Substitutions in a Nanobody Designed Against MsrB

The target was peptide methionine sulfoxide reductase MsrB.

Target sequence: MTAKDSKSEDEWKQKLTKEQYHVLRLKGTERPFSGKYWNNREKGLYYCAGCGAPLFDSNAQFESGCGWPSFSAPISDKDVDMQSDLSLGMKREEVLCNKCGSHLGHVFDDGPKLTGLRYCINSISLDFKPEV

Starting nanobody, numbered sequentially along the chain: QVQLAESGGGLVQAGGSLRLSCAASGRTSSLYSMGWFRQAPGKERDFVAGIAVGSGNTYYADSVKGRFTITRDNYKNTLYLQMDSLKPEDTAVYYCKGELLVGGYPGPYSVWGQGTLVTVSS

Folding the sequences together gives this model.
């Protein structure tokens, strides 16, 4: 069991932009096709925008047609947490950063064959660092 | 409930052209994204081209850029794929995909057509 980042919500509000706070801490969702990374094809790694933990590798990224960055897996299963989300009268699995508990997006079972999973992630929850 | 129906597939010689259509019917006002995917024998469905319904912005797989053009007729709720300079590796069943928003949030709200076969002979 790893301890979550202990920052207060006031500390998060000072660290994050309003838009980041809305998504990462208040579980908002960016509009489809509006973020930086839904059409990003560069090689590299995606890090949590809240705490800097590594989360996704571009090698797991694929085009889903959904307007958000989509991944077949995280870098490691222990980098993310999942919990049930019933907020829209339907069952979804929320994806959280394991280190800081920030909201990343949702995971669905309609992904590519290797894992069968599609991690549908808000661009604003991520910072991308290209490979050299 | 949204239904998608593809048409326009067939046999064509390498270097030729073909135009696919995908007619959307039912409660189409919730479609926010449409696209084409293709599945060659023994492979997964791969993305070909997409269009954001609201903005009209288009995007393509690298393998088809410059050869394929996606368009949408808003009045007819019909998606098109113009395929030019066809190659044997373009041979596949082509599927139309629609994405639906419920309450403005992502989810497993995809609809698929039945597919139309495109065969490109050398």

All structures and binding outcomes were computed, and none came from measurement.

1. Changing Pro106 to His in the binder's CDR3 appeared, by prediction, to leave affinity far lower. The proline had packed against the target's Thr29, Trp68 and Cys120, and its backbone had hydrogen-bonded to target Arg92. The mutant could not be placed reliably on MsrB, so the cause was uncertain, although the loop in this particular sequence may have been unable to accommodate the larger ring.

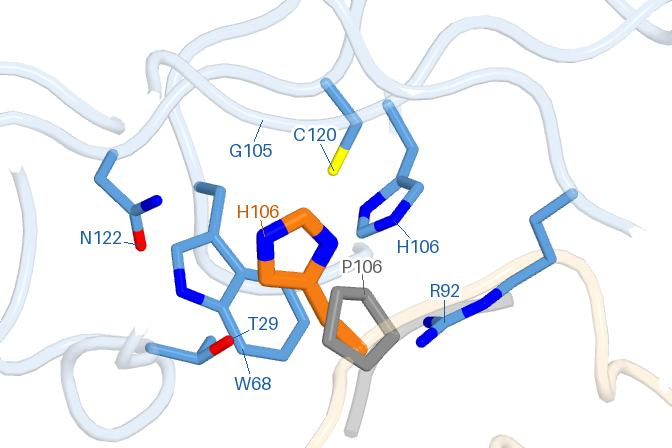
Pro106 to His near target Thr29, Trp68, Arg92 and Cys120, with the old side chain gray, the new one orange and target residues blue. The close-ups each come from a single predicted structure, whose polar contacts are dashed; the description keeps to bonds found in a majority of the models.

2. In terms of predicted binding, Pro108 to Tyr in CDR3 made the binder far inferior to the parent sequence. The tyrosine kept the proline's contact with target Phe108 and also reached Met90 and Arg92. However, the binder's Pro106 lost its backbone hydrogen bond to Arg92, and its Tyr32 and Glu44 lost packing against target Trp68 and Pro112, respectively. The rigid proline had probably held the loop in a shape worth more than the added contacts.

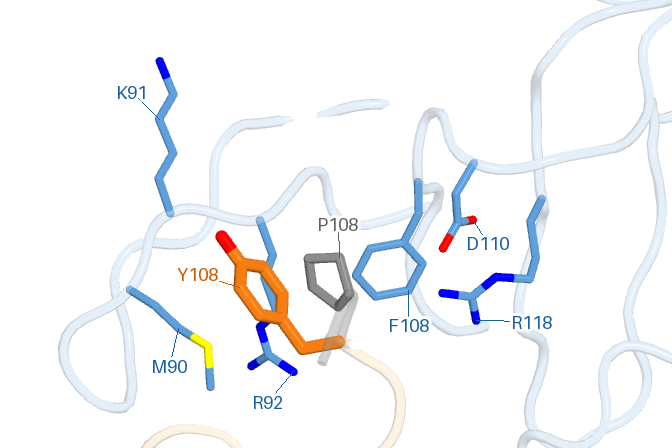
Pro108 to Tyr beside target Met90, Arg92 and Phe108.

3. Tyr32 to Phe, in CDR1, amounted to a large downgrade in modelled binding. The tyrosine had rested against the target's Pro32, Phe33, Cys66 and Trp68 while hydrogen-bonding to the Cys66 backbone. No dependable complex emerged for the mutant. Because phenylalanine lacks only the hydroxyl, that hydrogen bond was likely an important anchor.

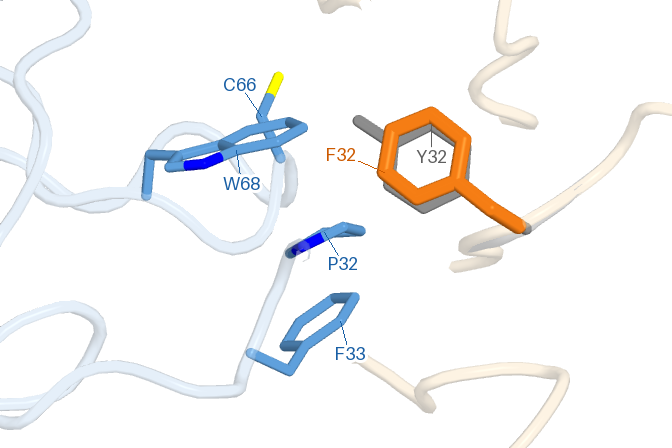
Tyr32 to Phe among target Pro32, Phe33, Cys66 and Trp68.

4. The binder bearing both Ala52 to Pro in CDR2 and Tyr105 to Ser in CDR3 was predicted to outperform the parent sequence. Pro52 lay against target Phe33, as the alanine had. Tyr105 had packed on target Thr29 and Leu88, whereas the serine only grazed these residues, Trp68 and Arg92. The binder's Tyr32 also lost its packing on Trp68. A stiffer CDR2 or a less crowded CDR3 might have helped, but neither substitution was tested alone. Both were carried forward in the new parent sequence.

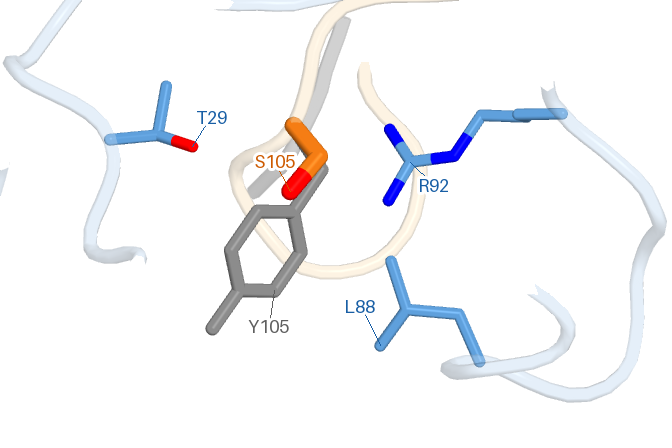
Tyr105 to Ser near target Thr29, Leu88 and Arg92.

5. Tyr32 to Ile sharply weakened predicted affinity. The parent's tyrosine still packed on target Pro32, Phe33 and Cys66 and bonded to the Cys66 backbone, but the mutant's position on the target was unresolved. Isoleucine offers neither a flat ring nor a hydroxyl, so hydrophobicity alone seemed insufficient here.

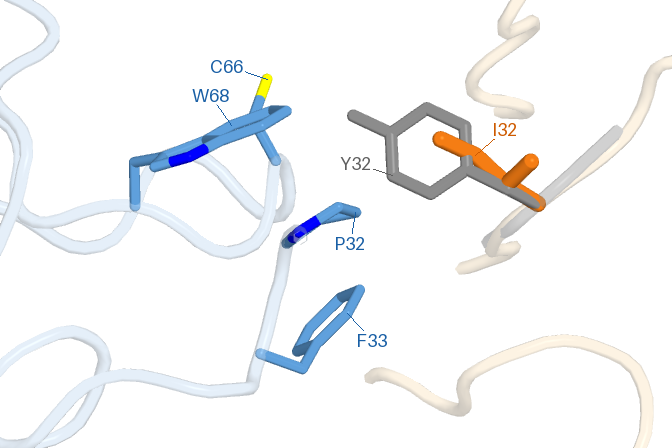
Tyr32 to Ile, overlaid on the parent's pose, with target Pro32, Phe33, Cys66 and Trp68.

6. For the Ser105 to Pro mutant, computed binding was much weaker than that of the parent sequence. The serine's faint contacts with target Thr29, Trp68, Leu88 and Arg92 explained little, and the mutant gave no trustworthy model. Unlike serine or tyrosine, proline locks the backbone, and placing it directly before the binder's Pro106 may have distorted CDR3.

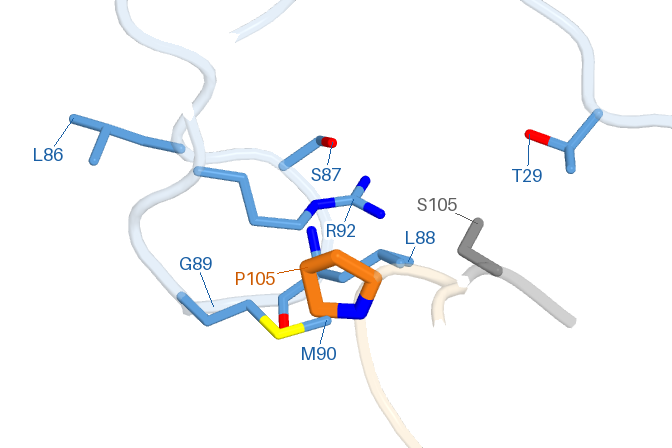
Ser105 to Pro, overlaid on the parent's pose, near target Thr29, Leu88 and Arg92.

7. Leu101 to Ile, in CDR3, seemed to leave predicted affinity far lower. The leucine had only brushed target Trp68, yet the mutant found no convincing placement. The contacts did not account for this, although isoleucine branches closer to the backbone and may have altered the loop's shape.

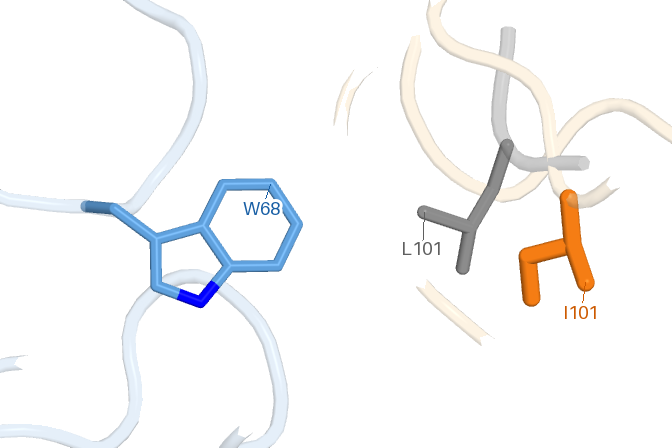
Leu101 to Ile beside target Trp68.

8. As a predicted binder of MsrB, the Glu99 to Phe mutant was inferior to the parent sequence. This CDR3 glutamate had packed on target Cys66, and the phenylalanine covered Gly65 as well. The binder's Tyr32 regained Trp68 and its Tyr59 bonded to the Gly65 backbone, but its Lys97 lost a hydrogen bond to the backbone of target Ser64. The exposed backbone of this target loop perhaps suited a polar neighbour better than a bulky ring.

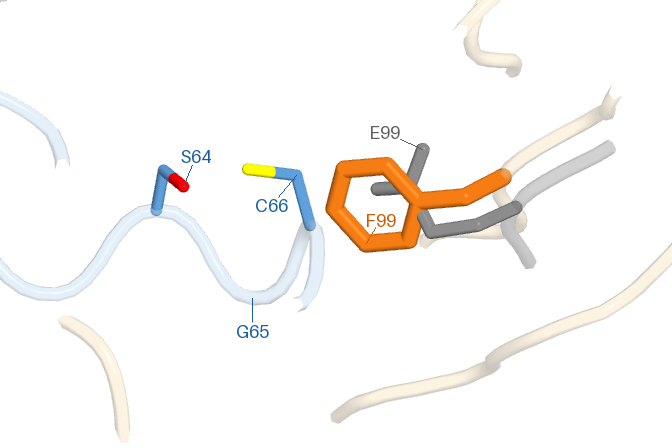
Glu99 to Phe against target Ser64, Gly65 and Cys66.

9. Pro108 to Thr counted as a downgrade in computed binding. The threonine packed on target Met90 in place of Phe108. The binder's Ser105 gained a hydrogen bond to target Arg92, but Pro106 lost its backbone bond to that arginine, and Tyr32 stopped packing on target Cys66. Both replacements of Pro108 thus broke the same backbone bond, suggesting that this proline positioned the loop.

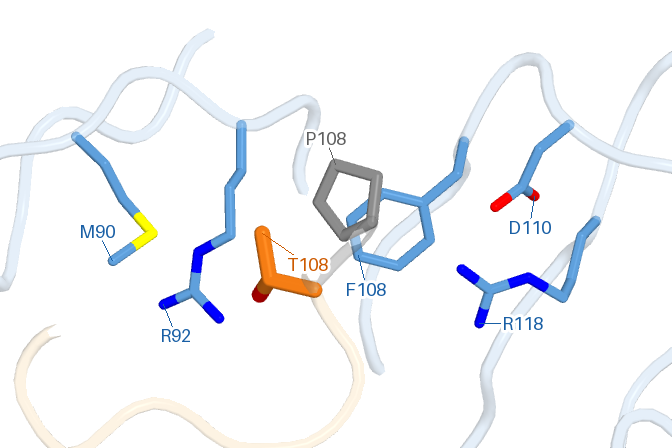
Pro108 to Thr near target Met90, Arg92 and Phe108.

10. The binder carrying Ser33 to Asp in CDR1 was predicted to fall far short of the parent sequence. The serine had fitted against target Phe33 and hydrogen-bonded to the backbone of Gly65. The mutant yielded no reliable complex. A larger, negatively charged group was probably hard to bury between an aromatic ring and the target's backbone.

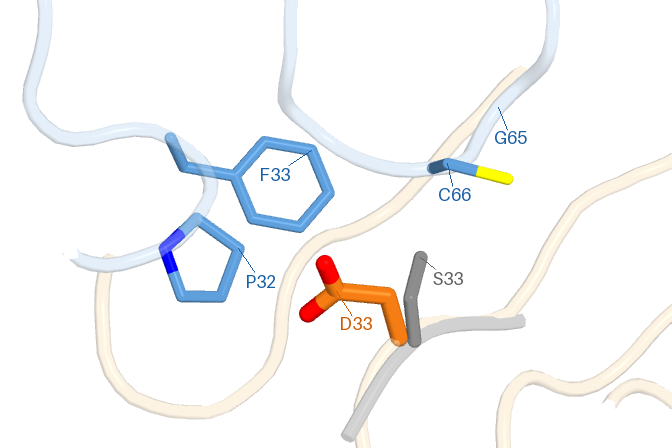
Ser33 to Asp, overlaid on the parent's pose, with target Phe33, Gly65 and Cys66.

11. Tyr32 to Trp greatly reduced expected affinity, and the mutant's binding mode remained uncertain. Tryptophan is aromatic and can donate a hydrogen bond, but it is wider and holds its donor in a different place. Together with the phenylalanine and isoleucine mutants, it suggested that the site formed by target Pro32, Phe33 and Cys66 needed both tyrosine's shape and its hydroxyl.

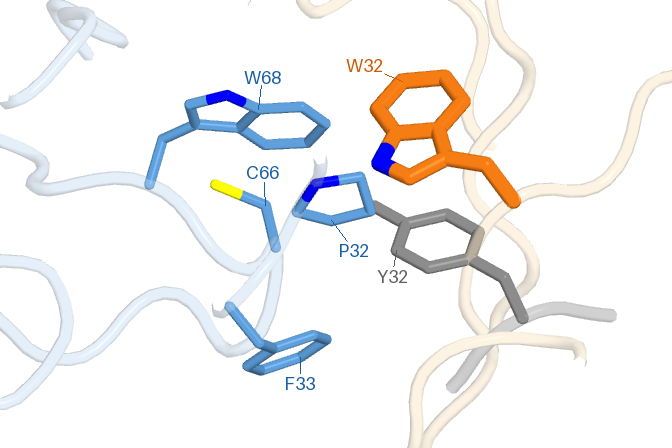
Tyr32 to Trp among target Pro32, Phe33, Cys66 and Trp68.

12. Modelled binding of the Pro106 to Gly mutant was far weaker than that of the parent sequence. The proline had packed on target Trp68 and Cys120 and made a backbone bond to Arg92, whereas glycine merely skimmed Thr29 and Arg92. The binder's Gly107 also lost its backbone bond to target Arg118. New packing by the binder's Pro108 on Cys66 and Trp68, and by its Tyr32 on Trp68, did not compensate. Position 106 apparently needed a side chain to seat the loop.

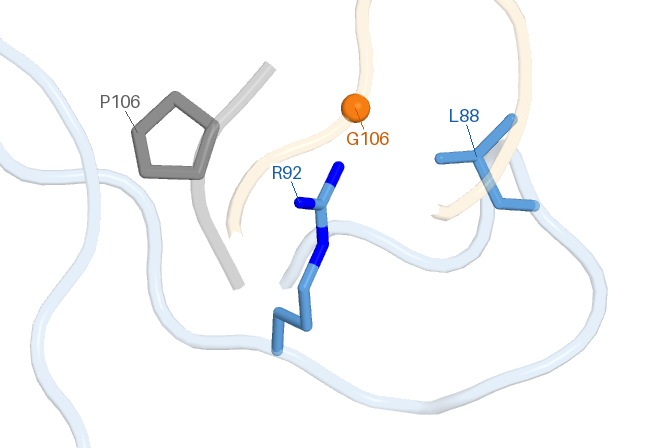
Pro106 to Gly near target Leu88 and Arg92, with the parent overlaid on the mutant's pose.

13. Tyr109 to Phe, in CDR3, appeared to leave predicted affinity higher. Both rings packed on target Met90, so the contacts did not explain the gain. The tyrosine's hydroxyl had made no hydrogen bond to the target, and a wholly nonpolar ring may have been a better partner for methionine. This mutant became the parent sequence.

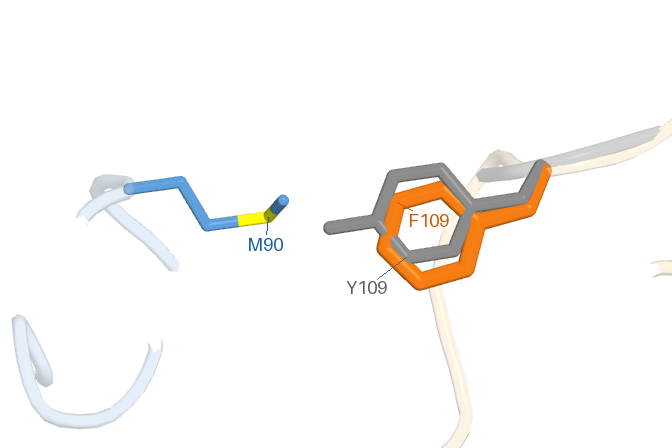
Tyr109 to Phe against target Met90.

14. Judged by predicted binding, Gly107 to His in CDR3 made the binder far inferior to the parent sequence. The glycine's backbone had hydrogen-bonded to target Arg118, while the histidine lost that bond and made only glancing contact with target Phe108. The binder's Pro106 and Leu101 lost packing on target Cys120 and Trp68, respectively, although its Tyr32, Val102 and Ser105 gained contacts. Glycine's small size and backbone freedom had probably allowed the loop to approach closely.

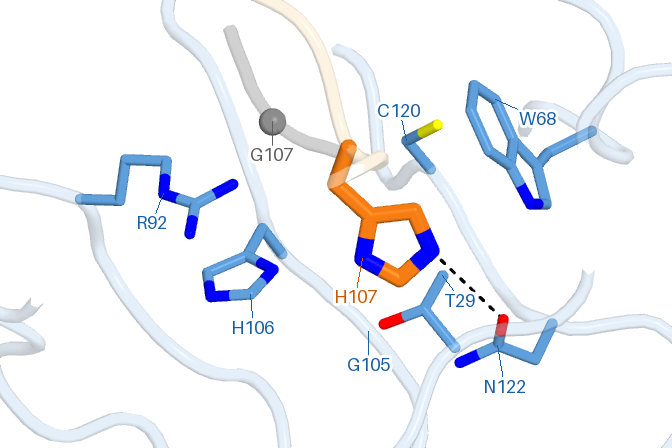
Gly107 to His near target Trp68, Arg92, His106 and Cys120, with the parent overlaid on the mutant's pose.

15. Pro106 to His, made in the current parent sequence, proved an upgrade in predicted binding. The histidine kept the proline's packing on target Trp68 and Cys120 and its backbone bond to Arg92. It also packed on the target's Thr29, Gly105, His106 and Phe108, and hydrogen-bonded to target His106 and Asn122. The binder's Ser105 gained hydrogen bonds to target Thr29 and Arg92, while its Leu101 lost packing on Trp68. An imidazole ring, both flat and polar, seemed well matched to this mixed pocket, and the substitution was kept. The same change had fared badly in the first mutant, before Pro52, Ser105 and Phe109 were present. Shrinking the adjacent Tyr105 may have made room, but no mutant isolated that effect.

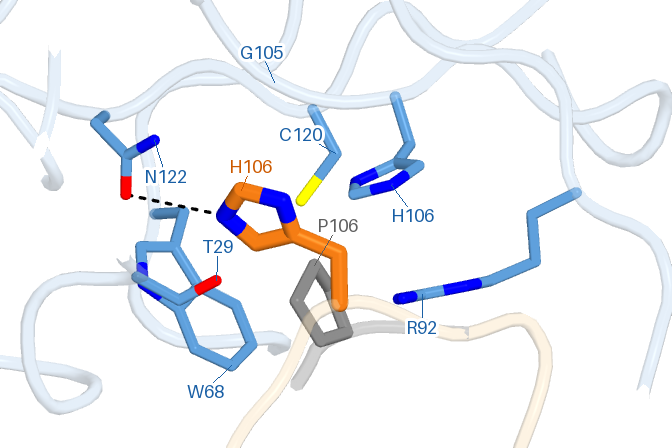
Pro106 to His among target Thr29, Trp68, Arg92, Gly105, His106, Cys120 and Asn122.

This last mutant was the best design. It combined Ala52 to Pro, Tyr105 to Ser, Pro106 to His and Tyr109 to Phe, gave a confidently modelled interface, and was predicted to bind far better than the starting nanobody.

Final sequence: QVQLAESGGGLVQAGGSLRLSCAASGRTSSLYSMGWFRQAPGKERDFVAGIPVGSGNTYYADSVKGRFTITRDNYKNTLYLQMDSLKPEDTAVYYCKGELLVGGSHGPFSVWGQGTLVTVSS

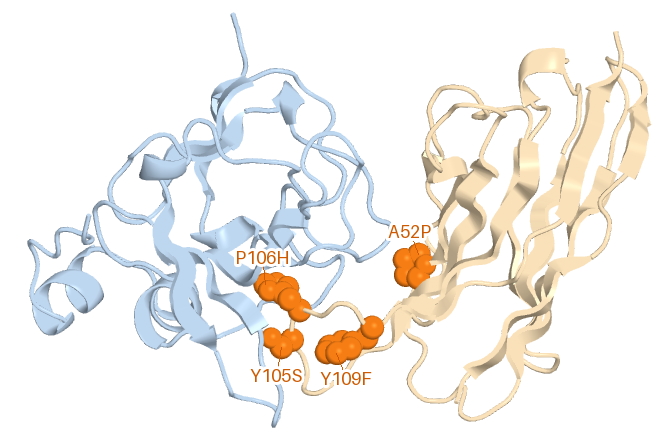
The final complex, with the target pale blue, the binder pale orange and the side chains that differ from the start shown as orange spheres.

Against MsrB, the predictions favored an interface carried by CDR1 and CDR3. In CDR1, they favored tyrosine at position 32, bonded to the backbone of target Cys66, and a small, uncharged serine at 33 against target Phe33. In CDR3, they favored histidine at 106 in the pocket lined by target Trp68, Cys120 and Asn122, but only in the sequence that already held Pro52, Ser105 and Phe109. Gly107 and Pro108 appeared to support the loop's backbone bonds to target Arg118 and Arg92, while a nonpolar ring at 109 suited target Met90. Glu99 and Leu101 were best left in place. Framework contacts, including a salt bridge from binder Asp62 to target Arg41, persisted but were never tested.

The predictions disfavored every replacement tried for the binder's Tyr32 and Pro108, as well as a negative charge at 33, an aromatic ring at 99 or 107, isoleucine at 101, proline at 105 and glycine at 106. New contacts did not make up for broken hydrogen bonds involving either partner's backbone.